# Nanobody side chains at a helical face of a RelE/ParE family toxin

An arginine projecting from a helix, with an aspartate as its next neighbour and leucines close by, marked the binding site on the target, a type II toxin-antitoxin system RelE/ParE family toxin from Betaproteobacteria. The site was mostly helical, mixing charged and nonpolar side chains, and took in part of a strand.

Target sequence: MNLVVEAQAQAELNDARDYYLEHASANIARAFLEQFERAVNLLRMHPALGTPVSARLRKLPLRRFPYWLIYRLHGETLSILAVAHQRRRPGYWSRWR

The starting binder was a 114-residue nanobody (VHH): QVQLVESGGGLVQVGGSLRLSCVVSGSISGFNWYGWYRQAPGKRREMVADILSTGITSYAGSVKGRFTISRDNAKKTSYLQMNNVKPEDTGVYYCRLLDDSDYWGQGTQVTVSS

Predicted complex (target, then binder):
């Protein structure tokens, strides 16, 4: 299964990492990245695990951190479309197809 | 004491290639993240590429398709392969390691001659 982390998700991942570096610690920032990698690996094995948010999009919460992975499976490609903080409004990523 | 030493910088002609290396000395965990950043004179430092412990990579749009980040965990080394370089790639390139702390190297100069 091919993995694609889309540009928006890359930016959000980097912003979240830098947020935890700045406001918590390197260990917490590293733990955040670890939970992201764990979640991606889980979705590669079980892509239907997340909750549907539209016809083609699903969301999966990260463990320990208040973020959703917004993703889609199309053919053999798992696409991570967003790494969205749970307190942000969901509308901005629901327009993506 | 963890230290990052960049090497491989220098003068390269437009369209050429250069490989940067970042060697880590000291003890590090097996779960960490490397980044490469650059700063041109008079500009702010910008992300170029990063690589997670499982090999997931990210690239700045300006270098995607031309640069490749990689890592060799046995050698505690990250590499930045720079292909088809352009004048805007000129700057000081910094290695970053996020391990038990946020570590930065001292930088290596890359100059692209037109």
């Amino acid at each position: 299964m091919n993995l694609v982390v889309e540009a928006q998700a890359q930016a959000e991942l980097n912003d979240a990492r830098d947020y935890y570096l700045e406001h918590a610690s390197a260990n917490i920032a590293r733990a955040f990245l670890e939970q992201f990698e764990r979640a991606v690996n889980l979705l590669r094995m079980h892509p239907a695990l997340g909750t549907p948010v539209s016809a083609r999009l699903r969301k999966l919460p990260l463990r320990r951190f208040p973020y959703w992975l917004i993703y889609r499976l199309h053919g053999e490609t798992l696409s991570i479309l967003a790494v969205a903080h749970q307190r942000r409004r969901p509308g901005y990523w629901s327009r993506w197809r | 004491q963890v230290q990052l030493v960049e090497s491989g910088g220098g003068l390269v002609q437009v369209g050429g290639s250069l490989r940067l290396s970042c060697v880590v000395s000291g003890s590090i965990s097996g779960f960490n993240w490397y980044g490469w950043y650059r700063q041109a004179p008079g500009k702010r430092r910008e992300m170029v590429a990063d690589i997670l412990s499982t090999g997931i990579t990210s690239y700045a749009g300006s270098v995607k398709g031309r640069f490749t980040i990689s890592r060799d965990n046995a050698k505690k080394t990250s590499y930045l392969q720079m292909n088809n370089v352009k004048p805007e790639d000129t700057g000081v390139y910094y290695c970053r390691l996020l391990d038990d702390s946020d570590y930065w190297g001292q930088g290596t100069q890359v100059t692209v001659s037109s």

Residues were numbered sequentially along each chain, not by an antibody scheme. All structures were computer models, and every effect on binding was predicted from them rather than measured.

Initially, the binder's CDR1 loop met target Arg17, Arg30, Leu33 and Glu34. CDR2 reached from target Leu3, Gln10 and Arg17 across to Leu33, Phe36 and Glu37, while CDR3 lay against residues between target Arg17 and Arg30. A script made each candidate from the parent sequence, meaning the best design at that point.

## 1. Asp50 to Phe

The Asp50 to Phe change in CDR2 was predicted to hurt binding severely. The aspartate had formed a salt bridge with target Arg17, whereas the candidate could not be placed reliably on the target. A phenyl ring offers no negative charge and needs more room, either of which could explain the loss. The parent sequence was kept.

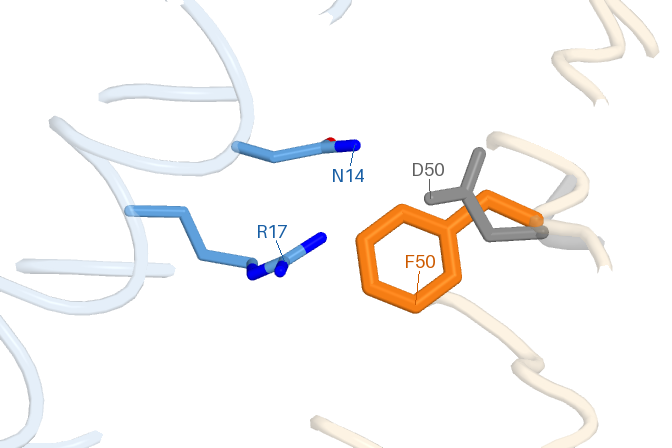
Binder Asp50 to Phe, overlaid on the parent's pose near target Asn14 and Arg17, with the old side chain gray, the new one orange and target residues blue. Dashes in these pictures mark polar contacts in a single prediction; the text goes by what most predictions agree on, which may be fewer bonds.

## 2. Arg96 to Gly

The model suggested that Arg96 to Gly, in CDR3, greatly hindered recognition of the target. Binder Arg96 had paired with target Asp18, despite lying near the like charge of target Arg17. With glycine, no dependable binding arrangement emerged. Any relief from repulsion was apparently outweighed by the lost salt bridge or a looser loop, and arginine stayed.

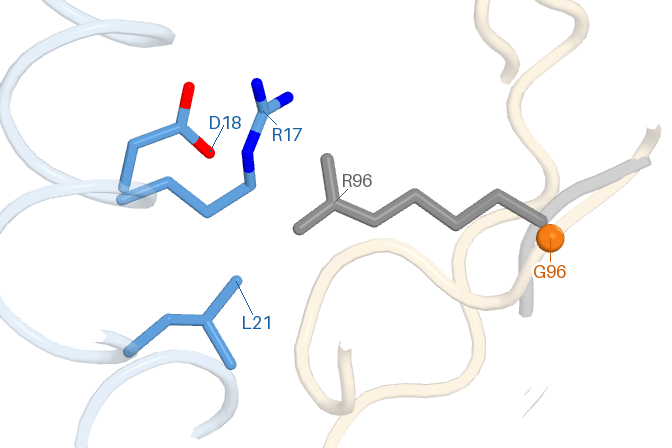
Binder Arg96 to Gly, overlaid on the parent's pose, with target Arg17, Asp18 and Leu21.

## 3. Thr54 to Tyr and Leu98 to Tyr

With Thr54 to Tyr in CDR2 and Leu98 to Tyr in CDR3, the binder was expected to bind far less tightly. Binder Thr54 had hydrogen-bonded to target Glu37, and binder Leu98 had nestled among target Arg17, Leu21, Ala26 and Ala29. The new complex was too uncertain to interpret. A bulky phenol might have crowded either location, but the effects could not be separated, and both replacements were dropped.

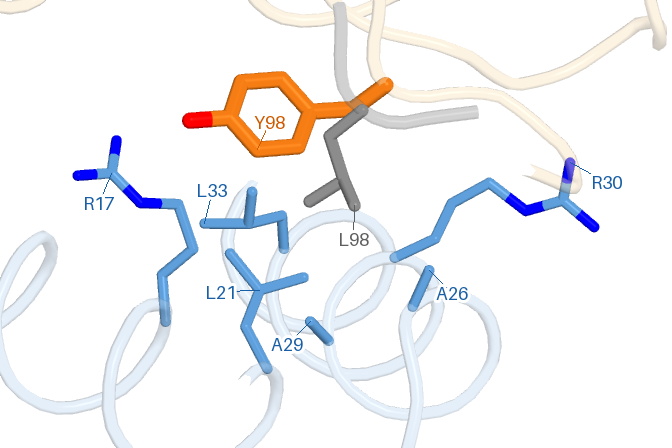
Binder Leu98 to Tyr among target Arg17, Leu21, Ala26, Ala29, Arg30 and Leu33.

## 4. Arg96 to Tyr and Leu98 to Thr

What Arg96 to Tyr and Leu98 to Thr produced together was much weaker predicted binding. The model found no convincing placement for this CDR3 variant. Tyrosine could not reproduce the salt bridge to target Asp18, and the shorter, more polar threonine probably covered less of the nonpolar patch around target Leu21 and Ala29. Either could have been responsible, and neither was retained.

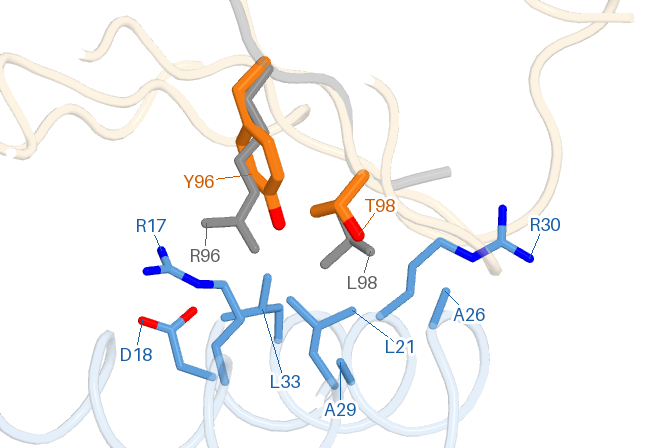
Binder Arg96 to Tyr and Leu98 to Thr, overlaid on the parent's pose, near target Arg17, Asp18, Leu21, Ala26 and Ala29.

## 5. Phe31 to Asp and Ile56 to Phe

The paired Phe31 to Asp and Ile56 to Phe replacements sharply reduced computed affinity for the target. In CDR1, Phe31 had rested against target Arg30 and Glu34; in CDR2, Ile56 had touched target Leu3. No trustworthy complex was obtained. Repulsion between the new aspartate and target Glu34 was plausible, as was crowding by the new ring, but neither was tested alone. The parent sequence stood.

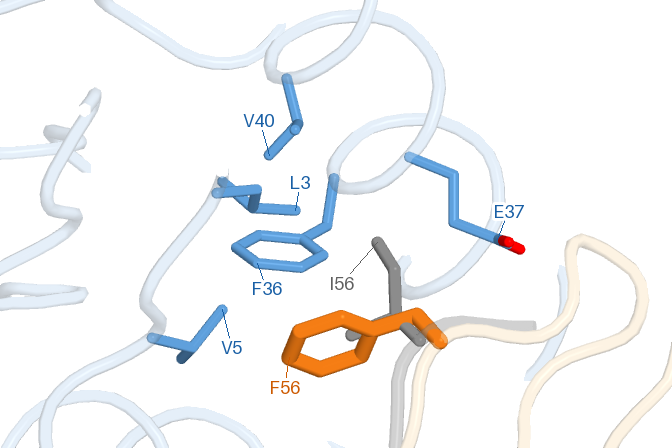
Binder Ile56 to Phe, overlaid on the parent's pose, with target Leu3, Val5, Phe36, Glu37 and Val40.

## 6. Ser58 to Arg

The Ser58 to Arg change in CDR2 hurt modelled binding badly. Both side chains lay against target Gln10, but arginine also brought a positive charge close to target Arg17. Repulsion was the likely cause, since the new charge gained no acidic partner on the target. The replacement was discarded.

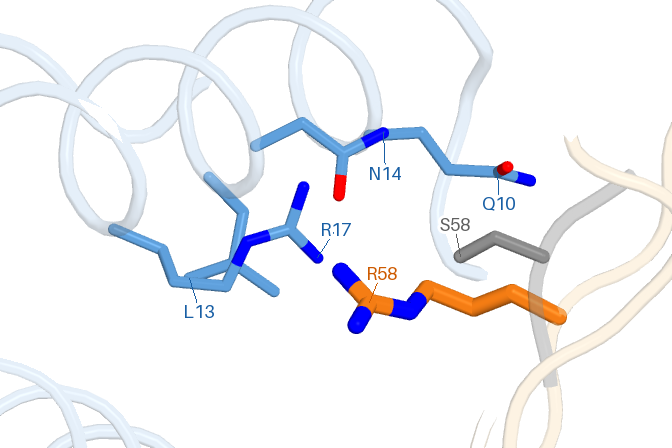
Binder Ser58 to Arg beside target Gln10, Leu13, Asn14 and Arg17.

## 7. Thr54 to Gly

The model suggested that Thr54 to Gly enhanced recognition of the target. This CDR2 position gave up its side-chain hydrogen bond and packing with target Glu37 but kept its backbone hydrogen bond. Binder Gly55 gained a backbone hydrogen bond to the same glutamate, binder Ile56 settled against it, and binder Leu98 reached target Arg30.

Glycine allows backbone angles that threonine disfavors, so it may have let the turn wrap more closely around the carboxylate. This candidate became the parent sequence.

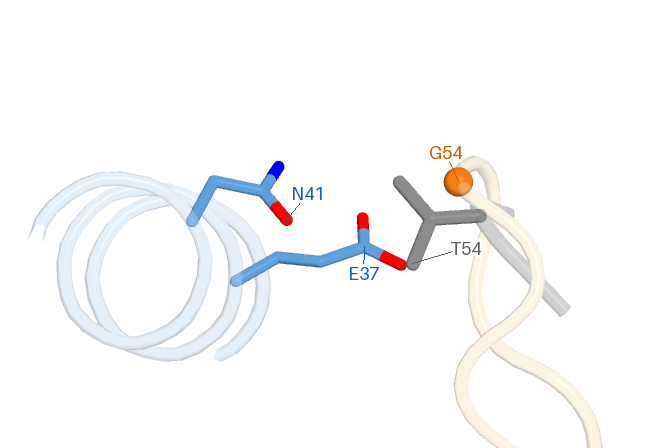
Binder Thr54 to Gly with target Glu37 and Asn41.

## 8. Leu52 to Lys

With Leu52 to Lys in CDR2, the binder was expected to bind less tightly. Leucine had contacted target Leu33, Phe36 and Glu37, of which lysine kept only the last. Binder Phe31 also lost its packing against target Arg30 and Leu33.

New backbone hydrogen bonds, from binder Ser53 to target Glu37 and from binder Tyr59 to target Gln10, did not compensate. A charge was probably ill suited to this largely nonpolar patch, and leucine was kept.

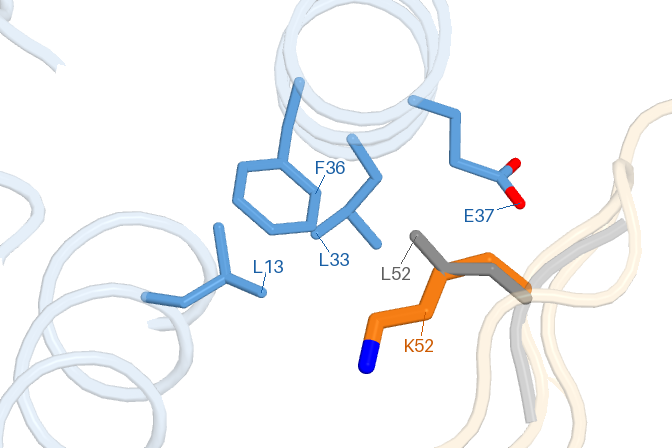
Binder Leu52 to Lys with target Leu13, Leu33, Phe36 and Glu37.

## 9. Asp100 to Gly

What Asp100 to Gly produced in CDR3 was weaker predicted binding. The aspartate had only grazed target Ala26, Asn27 and Arg30, and glycine added a main-chain hydrogen bond with the backbone of target Asn27. However, target Arg30 lost its hydrogen bond with binder Ser29 and its salt bridge with binder Asp99, while binder Leu98 left target Leu21. Asp100 may therefore have mattered by shaping its loop, and it remained in the parent sequence.

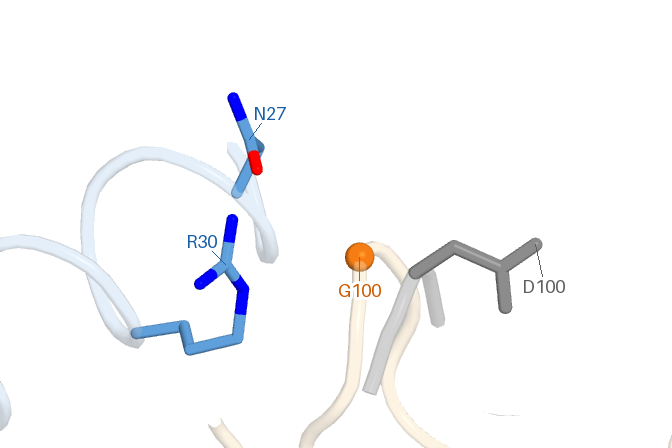
Binder Asp100 to Gly near target Asn27 and Arg30.

## 10. Ser58 to Leu

The Ser58 to Leu replacement enhanced computed affinity for the target. Leucine preserved the contact with target Gln10 and extended to Val5 on the target's strand. Binder framework residue Tyr37 gained a hydrogen bond to target Arg17, and the backbones of binder Ser53 and Tyr59 bonded to target Glu37 and Gln10, respectively, although binder Phe31 parted from target Leu33.

Unlike arginine at this position, leucine supplied reach without charge, which appeared to suit the nonpolar strand. It was carried forward alongside Gly54.

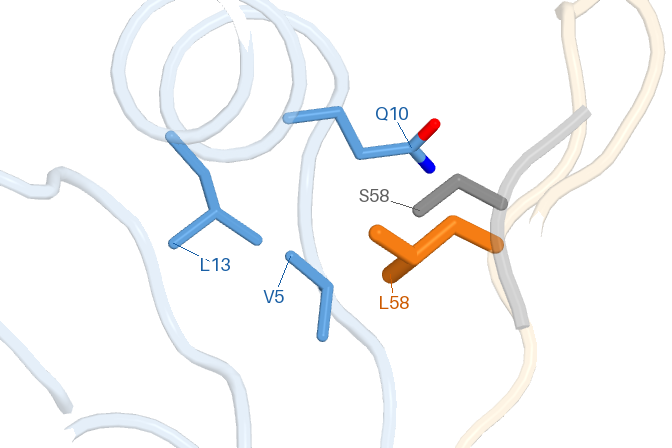
Binder Ser58 to Leu with target Val5, Gln10 and Leu13.

## 11. Leu52 to Ser and Leu58 to Phe

The combined Leu52 to Ser and Leu58 to Phe change in CDR2 was roughly neutral for predicted binding. Serine exchanged packing against target Phe36 and Glu37 for a hydrogen bond to that glutamate, and phenylalanine added target Leu13 to the contacts of position 58.

Elsewhere, binder Phe31 regained target Leu33, binder Trp33 shifted from target Arg17 to Leu13, and binder Ser53 and Gly55 lost their backbone bonds to target Glu37. Gains and losses may have cancelled. The parent sequence was unchanged.

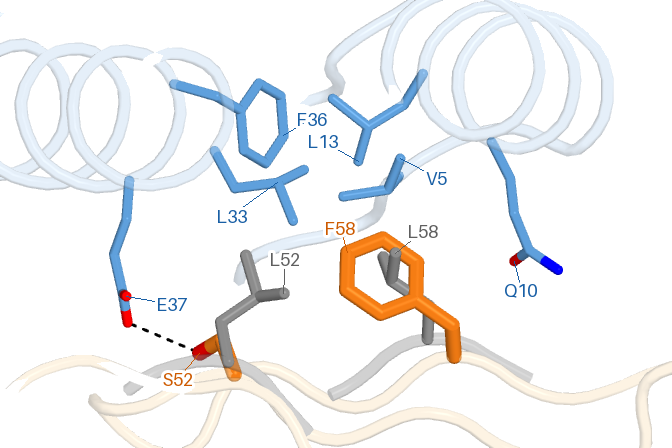
Binder Leu52 to Ser and Leu58 to Phe with target Val5, Gln10, Leu13, Leu33, Phe36 and Glu37.

## 12. Ser29 to Thr and Arg96 to Tyr

The model suggested that Ser29 to Thr in CDR1, together with Arg96 to Tyr in CDR3, hindered recognition of the target. Threonine maintained the hydrogen bond to target Arg30, but tyrosine forfeited the salt bridge to target Asp18 and merely brushed target Arg17 and Leu21.

Binder Ser53 and Leu98 lost contact with target Glu37 and Leu21, respectively, while binder Trp33 reached target Leu13 and the backbone of binder Asp99 bonded to target Arg30. Position 96 was the likelier cause, given candidate 2, although it was not isolated here. Neither replacement was adopted.

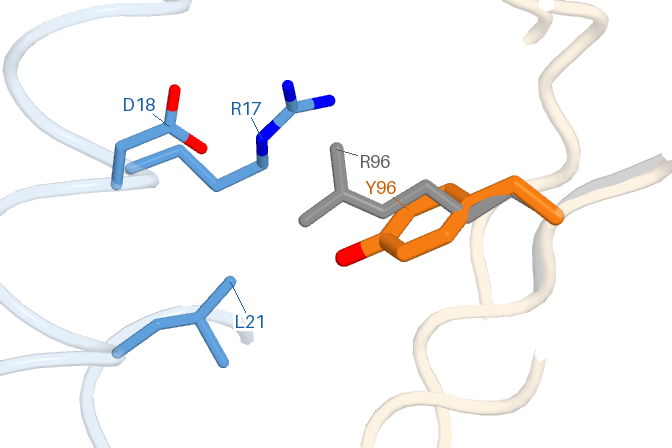
Binder Arg96 to Tyr beside target Arg17, Asp18 and Leu21.

## 13. Ile56 to Leu

With Ile56 to Leu in CDR2, the binder was expected to bind about as tightly as before. Both isomers lay against target Glu37 and Val40 and made a backbone hydrogen bond to the glutamate. Leucine traded target Leu3 for Phe36, which in turn lost contact with binder Leu52. Nonpolar contact thus seemed merely redistributed, and isoleucine stayed.

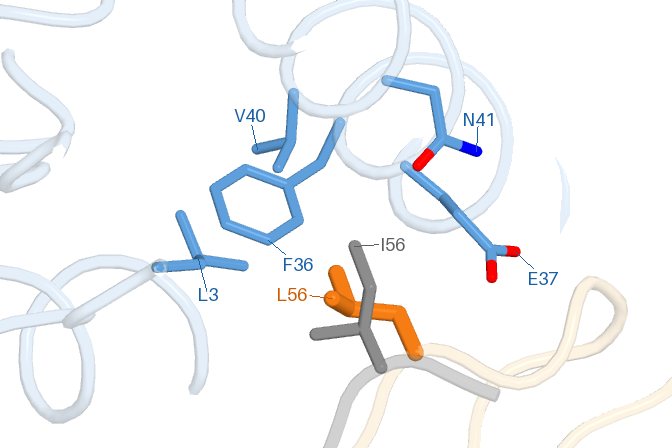
Binder Ile56 to Leu with target Leu3, Phe36, Glu37, Val40 and Asn41.

## 14. Phe31 to Arg and Trp33 to Val

What Phe31 to Arg and Trp33 to Val produced in CDR1 was tighter predicted binding. Arginine replaced ring packing against target Glu34 with a salt bridge and kept the backbone hydrogen bond to target Arg30, while approaching that residue's like charge. Valine retained the tryptophan's contact with target Leu33 but no longer touched target Arg17.

The benefit could have come from the new charge pair, from reduced bulk beside target Arg17, or from both. The two replacements entered the parent sequence together.

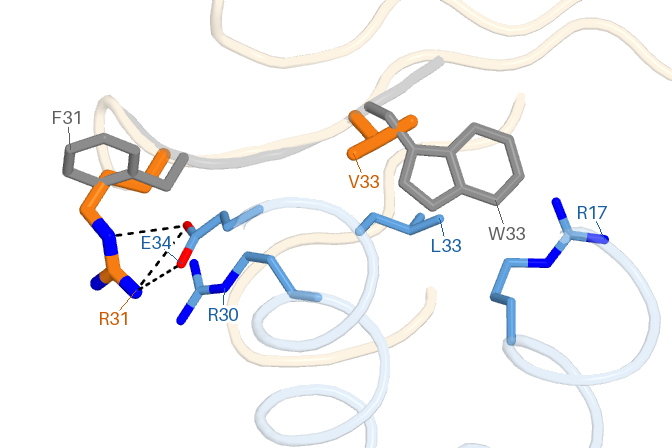
Binder Phe31 to Arg and Trp33 to Val with target Arg17, Arg30, Leu33 and Glu34.

## 15. Asp99 to Phe

The Asp99 to Phe replacement in CDR3 was essentially neutral with respect to computed affinity. A salt bridge with target Arg30 gave way to a backbone hydrogen bond. Binder Ser29 lost its bond to that arginine, and binder Arg31 lost both its salt bridge with target Glu34 and its unfavorable proximity to target Arg30. The contacts did not readily explain why these losses cost so little. Aspartate was retained.

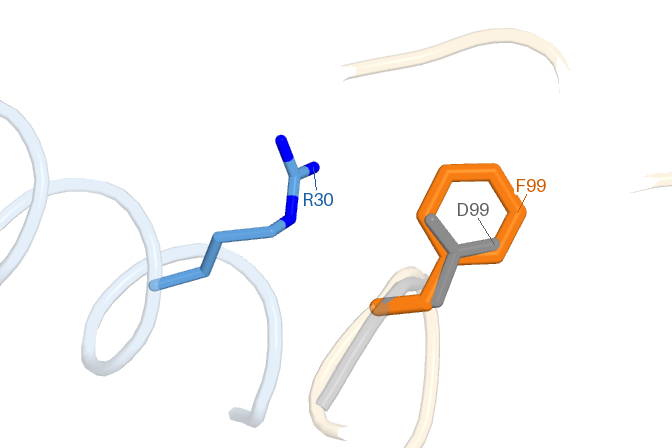
Binder Asp99 to Phe beside target Arg30.

## 16. Arg31 to Ser

The Arg31 to Ser change in CDR1 was about neutral for modelled binding. Serine kept the backbone hydrogen bond to target Arg30, removed the neighbouring like charge, and hydrogen-bonded to target Glu34 in place of the salt bridge. Binder Asp99 also gained a backbone bond to target Arg30. The gain in candidate 14 therefore seemed not to require a positive charge at position 31. The parent sequence was kept.

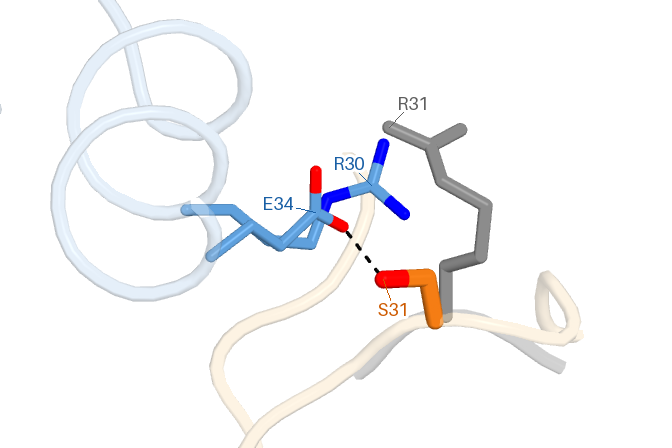
Binder Arg31 to Ser with target Arg30 and Glu34.

## The resulting design and what the predictions favored

The best design was candidate 14, which carried Phe31 to Arg, Trp33 to Val, Thr54 to Gly and Ser58 to Leu. It was predicted to bind far better than the starting nanobody, and its interface was modelled with confidence.

Final sequence: QVQLVESGGGLVQVGGSLRLSCVVSGSISGRNVYGWYRQAPGKRREMVADILSGGITLYAGSVKGRFTISRDNAKKTSYLQMNNVKPEDTGVYYCRLLDDSDYWGQGTQVTVSS

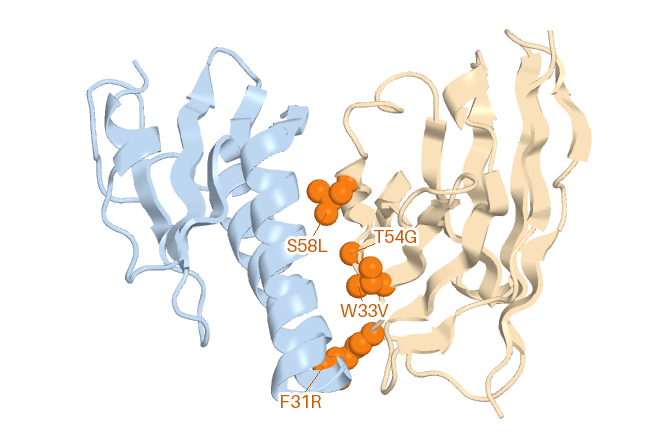
The whole final complex, with the target pale blue, the binder pale orange and the side chains that differ from the start as orange spheres.

Around target Arg17, the predictions favored an acidic side chain at binder position 50, accompanied by a hydrogen bond from binder Tyr37. They also favored keeping binder Arg96, since every candidate lacking it fared worse. Its salt bridge to target Asp18 was absent from the final model, however, so that pairing may not have been the whole reason. Binder Leu98 covered target Ala26 and Ala29, although the evidence against replacing it came only from paired changes.

In CDR2, the predictions favored glycine at position 54, with the loop's backbone bonding to target Glu37, and nonpolar side chains at positions 52, 56 and 58 facing target Leu3, Val5, Leu33, Phe36 and Val40. Serine at 52 was tolerated when paired with phenylalanine at 58. In CDR1, the preferred combination was valine at 33 with arginine or serine at 31, either of which could engage target Glu34. Position 99 in CDR3 did not need its charge.

The predictions argued against positive charge at binder positions 52 and 58, phenylalanine at 50, and glycine at 96 or 100. Less certainly, because they were tried only in pairs, they also disfavored aspartate at 31, threonine at 98 and aromatic rings at 54, 56, 96 and 98.